Review of nanobody variants against a Fic family protein

The target is a Fic family protein from Halobacteria: MIENIREYIEESNKIEGVHEEQAVENSLAAWQYLQGKERLTHEVIRQAHLRIMERRQPDIAGEYRDCRVYVGGHVPPEPEQVKQLMTELLGAANRPETPVDALRWHVRFEKIHPFADGNGRVGRMLYWWHCRQIGVTPILFRAMDREGYYGLFRGGDASAD

The starting nanobody, numbered sequentially rather than by an antibody scheme, is: QVKLEESGGGLVQAGRSLRLSCAASEHNESVFMTGWFRQAPGKERESVAVITTIGGLKSYADSVKGRFTISRDNAKKTLYLQMNSLKPEDTAVYYCAAFYLDGEPPDSWGQGTQVTVSS

All structures are computed, and each outcome reflects a prediction model's assessment of the interface rather than a measurement.

The first variant changes Phe99 to Val in the binder's CDR3, and the modelled interface deteriorates sharply from the starting design, which serves as the baseline. The phenylalanine ring rests against target Val100, whereas valine only grazes that residue and target Arg104. Binder Phe32 also leaves target Val100 for Leu103. Valine is still hydrophobic, but it is probably too short to fill the space of the ring, so Phe99 stays.

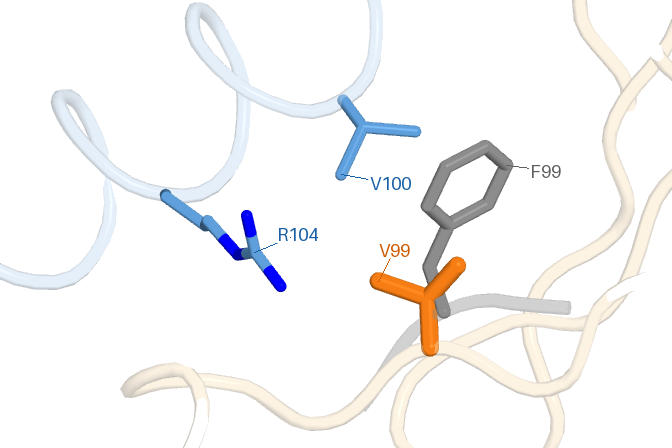
Phe99 to Val beside target Val100 and Arg104, with the old side chain in gray, the new one in orange and target residues in blue. Dashes in these pictures mark polar contacts in a single prediction; the text follows the consensus of the predictions, so the two can differ.

Changing Gly55 to Val in CDR2 decreases predicted affinity. Glycine lies at the edge of contact with target Gly148, and valine presses against both Gly148 and Asp145. More contact is not necessarily better contact: a branched, nonpolar group may be a poor neighbor for the acidic Asp145, or the loop may need the backbone freedom of glycine. The change is dropped.

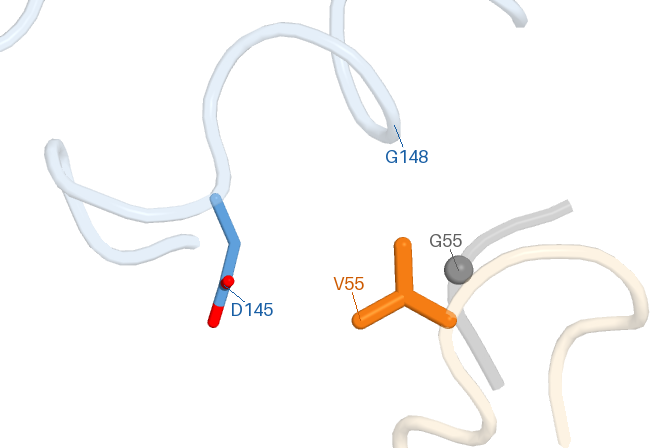
Gly55 to Val, shown with target Asp145 and Gly148.

With Ser30 to Leu in CDR1, predicted affinity is essentially unchanged. Serine makes only glancing contact with target Arg154, and leucine finds no lasting partner. There seems to be little to lose here and no hydrophobic surface for leucine to use, and the baseline keeps serine.

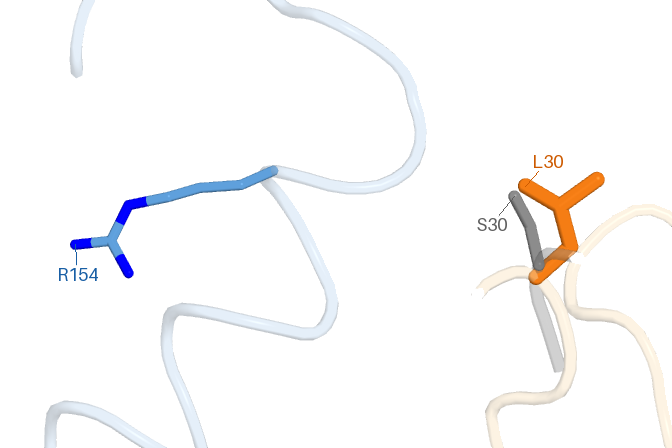
Ser30 to Leu near target Arg154.

The variant with Met33 to Phe in CDR1 is expected to be a much weaker binder. Either side chain lies against Val100 and Leu103 on a target helix, but with phenylalanine in place, the neighboring binder Phe32 loses its contact with Val100. A flexible methionine can follow the shape of this surface, while a second rigid ring may crowd the first. Met33 is retained.

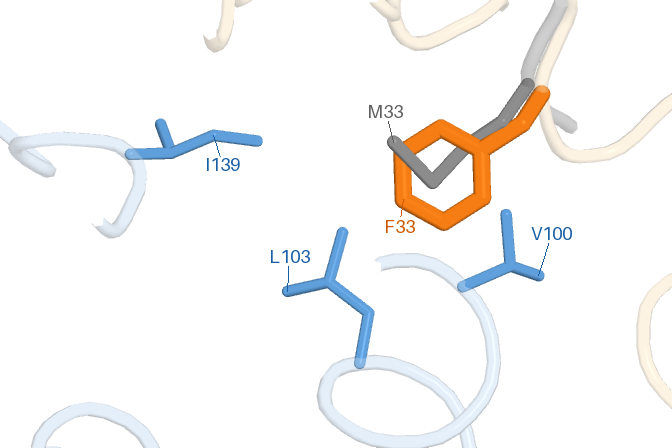
Met33 to Phe with target Val100, Leu103 and Ile139.

Lys58 to Met, in CDR2, leaves the modelled interface about where it was. Both residues merely brush target Ile139. The positive charge of lysine therefore appears to contribute little, and a nonpolar chain of similar length offers no advantage. The change is not carried forward.

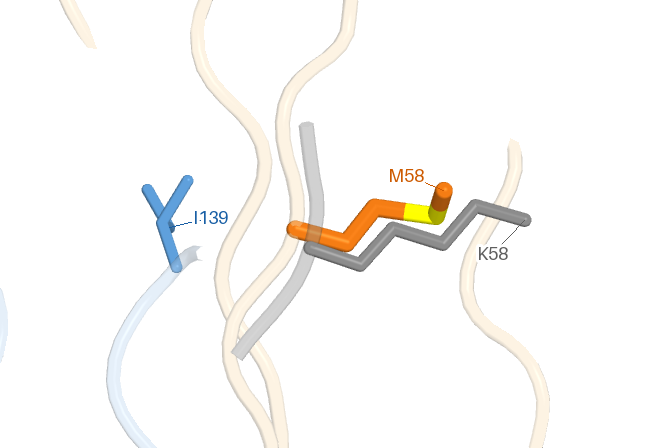
Lys58 to Met next to target Ile139.

When Gly103 is changed to Glu in CDR3, the modelled interface improves. Glycine hardly reaches target Arg104, but glutamate lies along that side chain and forms a salt bridge with it. The new carboxylate also comes close to the like charge of target Asp101, a cost that the attraction to arginine apparently outweighs. Glu103 becomes part of the baseline.

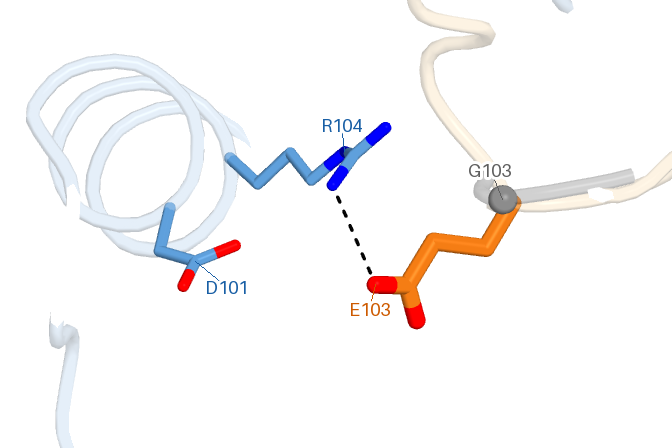
Gly103 to Glu with target Asp101 and Arg104.

Lys58 to Pro in CDR2 brings a large decrease in predicted affinity. The faint contact with target Ile139 disappears, and the nanobody docks in a different orientation. Since methionine is tolerated here, the lost charge is an unlikely cause. Proline restricts the backbone and removes its amide hydrogen, which may not suit CDR2 with its present sequence. The baseline is left as it is.

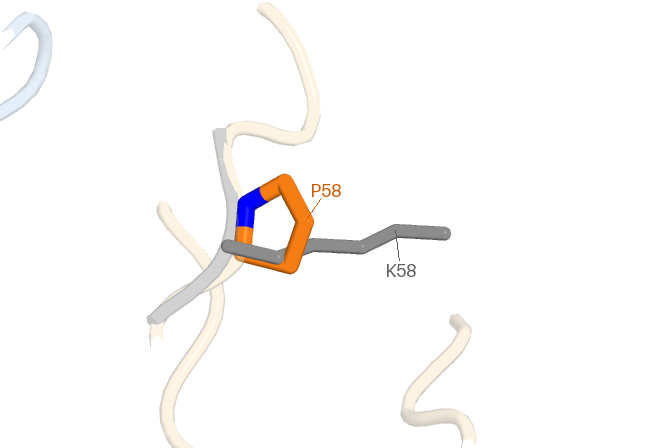
Lys58 to Pro, with the old binder laid onto the new pose and no target residue close enough to draw.

The next variant combines three CDR2 changes, Ile54 to Phe, Leu57 to Ile and Lys58 to Pro, and predicted affinity increases greatly. Where Ile54 rests only on target Gly151, Phe54 settles among target Phe141, Gly148, Tyr149 and Leu152, a largely hydrophobic patch well suited to an aromatic ring. Position 57 keeps its contact with target Ile139 and trades Phe141 for Leu140, while Pro58 skims target Pro138 and Ile139. Binder Met33 and Thr52 also gain contact with Ile139. The backbone of binder Tyr60 gains a hydrogen bond to target Thr137, although binder Asp62 loses its bonds to that residue and its contact with Val136.

The new ring is a plausible source of the gain, but the three changes come together and none can take the credit alone. The same proline that is damaging by itself is accommodated in this combination, so its effect may depend on its neighbors. All three changes join Glu103 in the baseline.

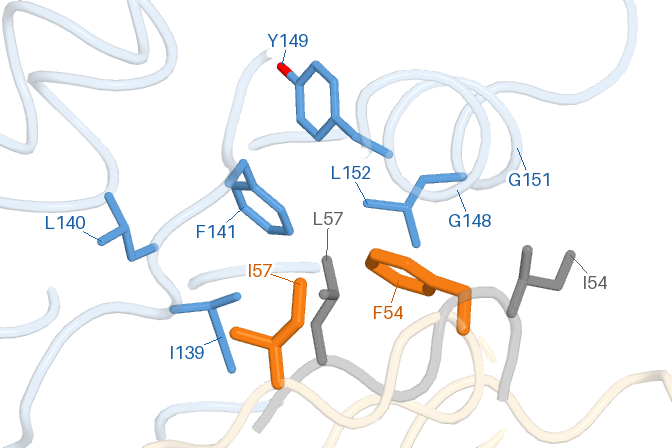
Ile54 to Phe and Leu57 to Ile among target Ile139, Leu140, Phe141, Gly148, Tyr149, Gly151 and Leu152.

Changing Tyr100 to His in CDR3 makes no appreciable difference to predicted affinity. This position hydrogen-bonds to target Arg104 through its backbone, and histidine preserves the bond. Binder Phe32 and Glu103 no longer lie against Arg104, while Glu103 also moves clear of the like charge on target Asp101, so the small losses and gains may cancel. Tyrosine remains in the baseline.

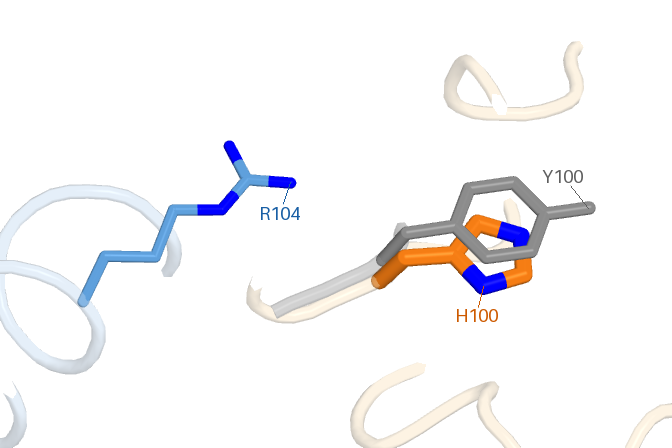
Tyr100 to His beside target Arg104.

Val50 to Leu in CDR2, together with Tyr100 to Phe and Leu101 to Gln in CDR3, gives what is expected to be a far weaker binder. The nanobody adopts another pose. Position 50 loses target Pro99, positions 100 and 101 lose their backbone hydrogen bonds to target Arg104, and Gln101 bonds to target Lys111 instead of covering Val107. Extra bulk at 50 or a polar group at 101 could be responsible, but this variant cannot separate the effects. None of the three is kept.

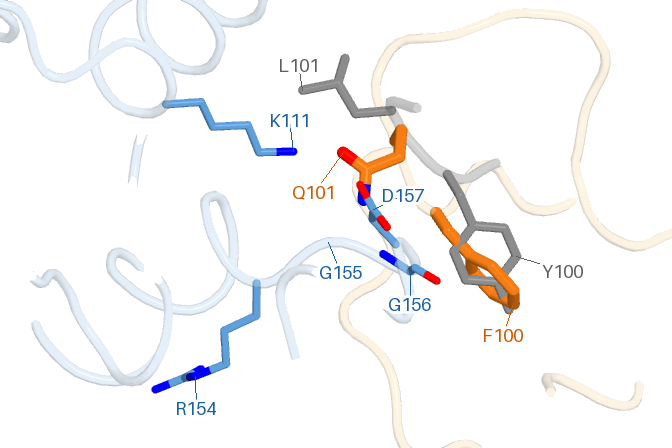
Leu101 to Gln and Tyr100 to Phe, with the old binder laid onto the new pose, near target Lys111, Arg154, Gly155, Gly156 and Asp157.

With Tyr100 to Leu alone, the modelled interface deteriorates badly. The backbone hydrogen bond to target Arg104 survives, but binder Glu103 no longer lies against that arginine or near target Asp101, and binder Met33 loses target Ile139. The histidine variant shows similar movements of Glu103 without penalty, so the contacts do not fully explain the result. A flat ring at 100 may support the shape of CDR3 in a way that branched leucine cannot. Tyr100 stays.

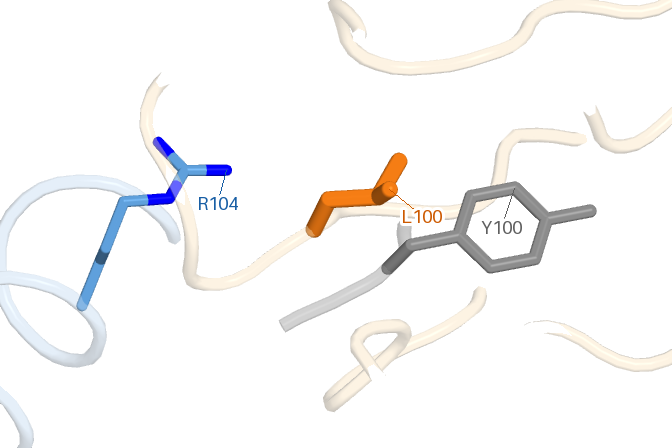
Tyr100 to Leu, shown with target Arg104.

Leu101 to Asp in CDR3 decreases predicted affinity steeply. Leucine covers target Val107 and bonds through its backbone to Arg104, whereas aspartate has only marginal contact with target Lys111 and Gly156. The backbone of binder Asp102 takes over the bond to Arg104, but the pose shifts, and binder Phe32, Met33 and Phe37 lose target Val100, Ile139 and Thr98 respectively. A carboxylate is costly to bury against nonpolar surface, which could be what displaces the loop. The change is discarded.

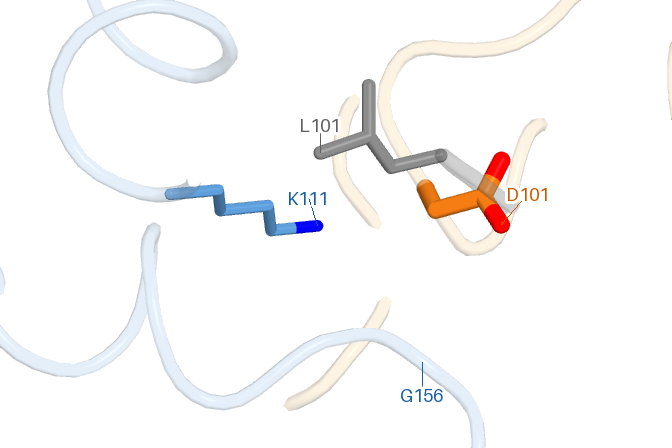
Leu101 to Asp near target Lys111 and Gly156, with the old binder superimposed on the new pose.

The change of Phe54 to Asn in CDR2 is expected to make a much weaker binder. The ring's contacts with target Phe141, Gly148, Tyr149 and Leu152 give way to contact with Gly151 and a hydrogen bond to its backbone. As the nanobody shifts, its Thr52 reaches target Leu152, but its Met33, Phe37 and Val50 come away from target Ile139, Thr98 and Pro99. This suggests that the ring helps anchor the whole pose and that a small polar group cannot stand in for it. Phe54 is retained.

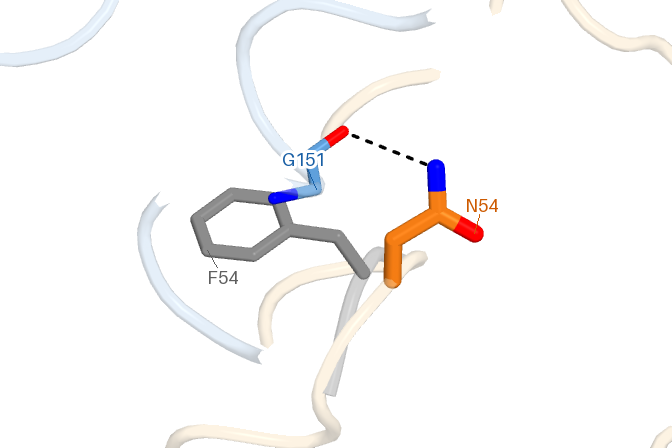
Phe54 to Asn at target Gly151, with the old binder laid onto the new pose.

Three adjacent CDR3 changes, Phe99 to Trp, Tyr100 to Arg and Leu101 to Ser, make the modelled interface deteriorate severely. The binder docks differently, and these positions give up target Val100, Arg104 and Val107. Trp99 has no stable partner, Arg100 forms a backbone hydrogen bond with target Gly156, and Ser101 sits against target Gly155. The larger ring, a positive charge introduced near Arg104 and the added polarity may each contribute, though their shares are unknown. The baseline takes none of them.

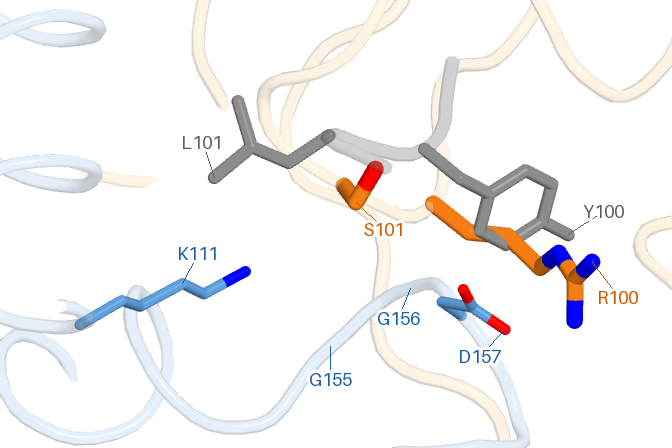
Leu101 to Ser and Tyr100 to Arg near target Lys111, Gly155, Gly156 and Asp157, with the old binder overlaid on the new pose.

For Tyr100 to Phe by itself, predicted affinity holds steady. The backbone bond to target Arg104 persists and the other contacts are undisturbed, so the tyrosine hydroxyl appears dispensable. This fits a preference for a ring at 100, and it makes the changes at 50 and 101 the likelier causes of the loss in the earlier variant containing Phe100. The baseline keeps tyrosine.

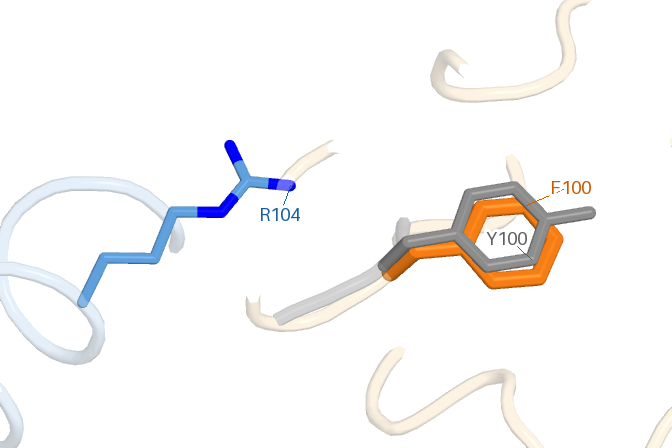
Tyr100 to Phe next to target Arg104.

Changing Pro106 to Glu in CDR3 increases predicted affinity. Neither residue makes lasting contact with the target, and the differences appear elsewhere. The backbone of binder Gly56 gains a hydrogen bond to target Asp145, and binder Ile57 pairs backbone to backbone with target Leu140, while binder Met33, Ile57 and Ser59 lose contact with target Ile139. Removing proline may let CDR3 relax and the nanobody seat differently, but no direct contact accounts for the gain. Glu106 enters the baseline.

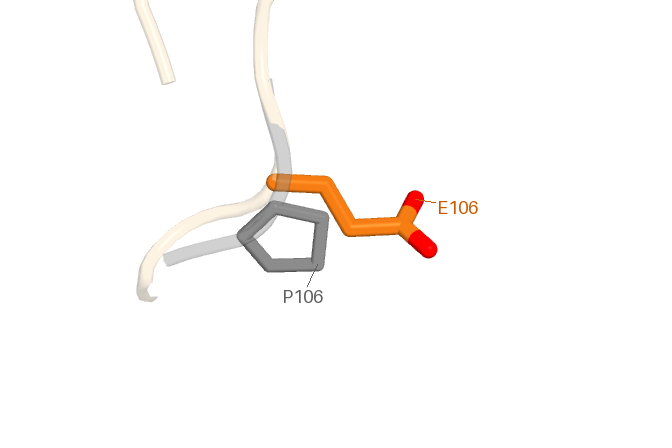
Pro106 to Glu, with no target residue near enough to be shown.

Leu101 to Gly in CDR3 leaves the modelled interface about as good as before. In the current baseline, leucine lies against target Val107 and Leu152. Glycine holds neither, and binder Thr52 also loses target Phe141. The leucine contacts thus seem to matter little in this background, which suggests that the earlier aspartate result owes more to the added charge than to the missing leucine. The change is not adopted.

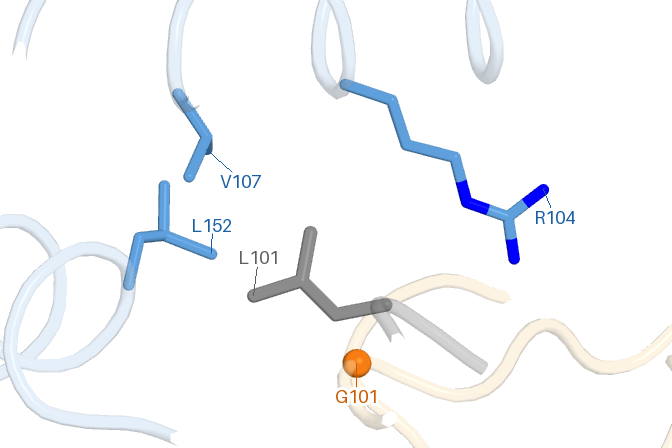
Leu101 to Gly with target Arg104, Val107 and Leu152.

The variant with Leu101 to Phe is expected to bind about as strongly as the baseline. The ring keeps contact with target Leu152 but not Val107. With both glycine and phenylalanine tolerated, size does not appear to be the constraint at this position, and leucine stays.

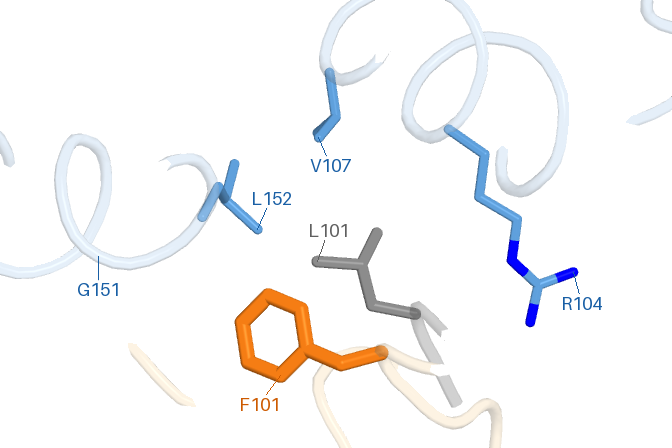
Leu101 to Phe among target Arg104, Val107, Gly151 and Leu152.

The best design overall carries Ile54 to Phe, Leu57 to Ile, Lys58 to Pro, Gly103 to Glu and Pro106 to Glu. Its interface is predicted with confidence, and it is expected to be a far stronger binder than the starting nanobody.

Its sequence is: QVKLEESGGGLVQAGRSLRLSCAASEHNESVFMTGWFRQAPGKERESVAVITTFGGIPSYADSVKGRFTISRDNAKKTLYLQMNSLKPEDTAVYYCAAFYLDEEPEDSWGQGTQVTVSS

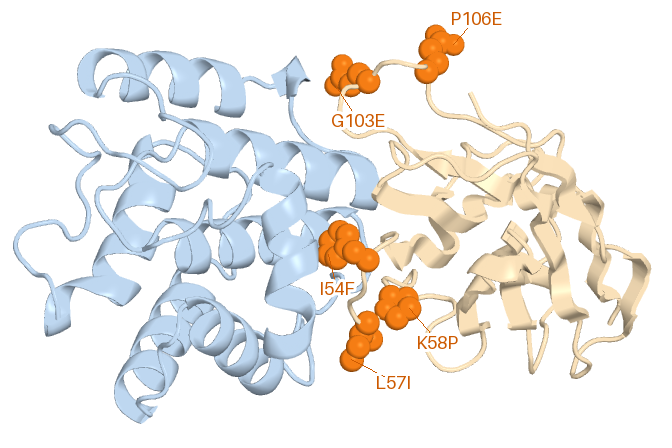
The whole final complex, with the target in pale blue, the binder in pale orange and the side chains that differ from the start as orange spheres.

The predictions favor a binder that covers two hydrophobic areas of this target with well-fitted side chains. At the first, binder Phe32, Met33 and Phe99 gather on target Val100, with the first two also reaching Leu103, while binder Phe37, Ser47 and Val50 cover the adjacent Thr98 and Pro99. Position 99 does better with phenylalanine than with the small valine, and position 33 with flexible methionine than with phenylalanine. At the second, an aromatic ring at binder position 54 meets target Phe141, Gly148, Tyr149 and Leu152. Ile57 and Pro58 are supported only as a set with that ring.

Polar contacts surround these areas. Binder Ile57, Ser59, Tyr60 and Asp62 hydrogen-bond to the target loop running from Gly135 to Leu140, and Asp62 also pairs with target Arg132. Target Arg104 is held by the backbone of binder Tyr100 and a salt bridge from binder Asp107. Glutamate is favored at binder positions 103 and 106, although the Glu103 salt bridge is not among the final model's steady contacts and Glu106 seems to act indirectly.

The predictions also favor an aromatic ring at binder position 100 and glycine at 55, while position 30 tolerates leucine and position 101 accepts nonpolar residues of very different sizes. They argue against valine at 55, leucine at 100, aspartate at 101, a small polar residue at 54, and proline at 58 without its accompanying CDR2 changes.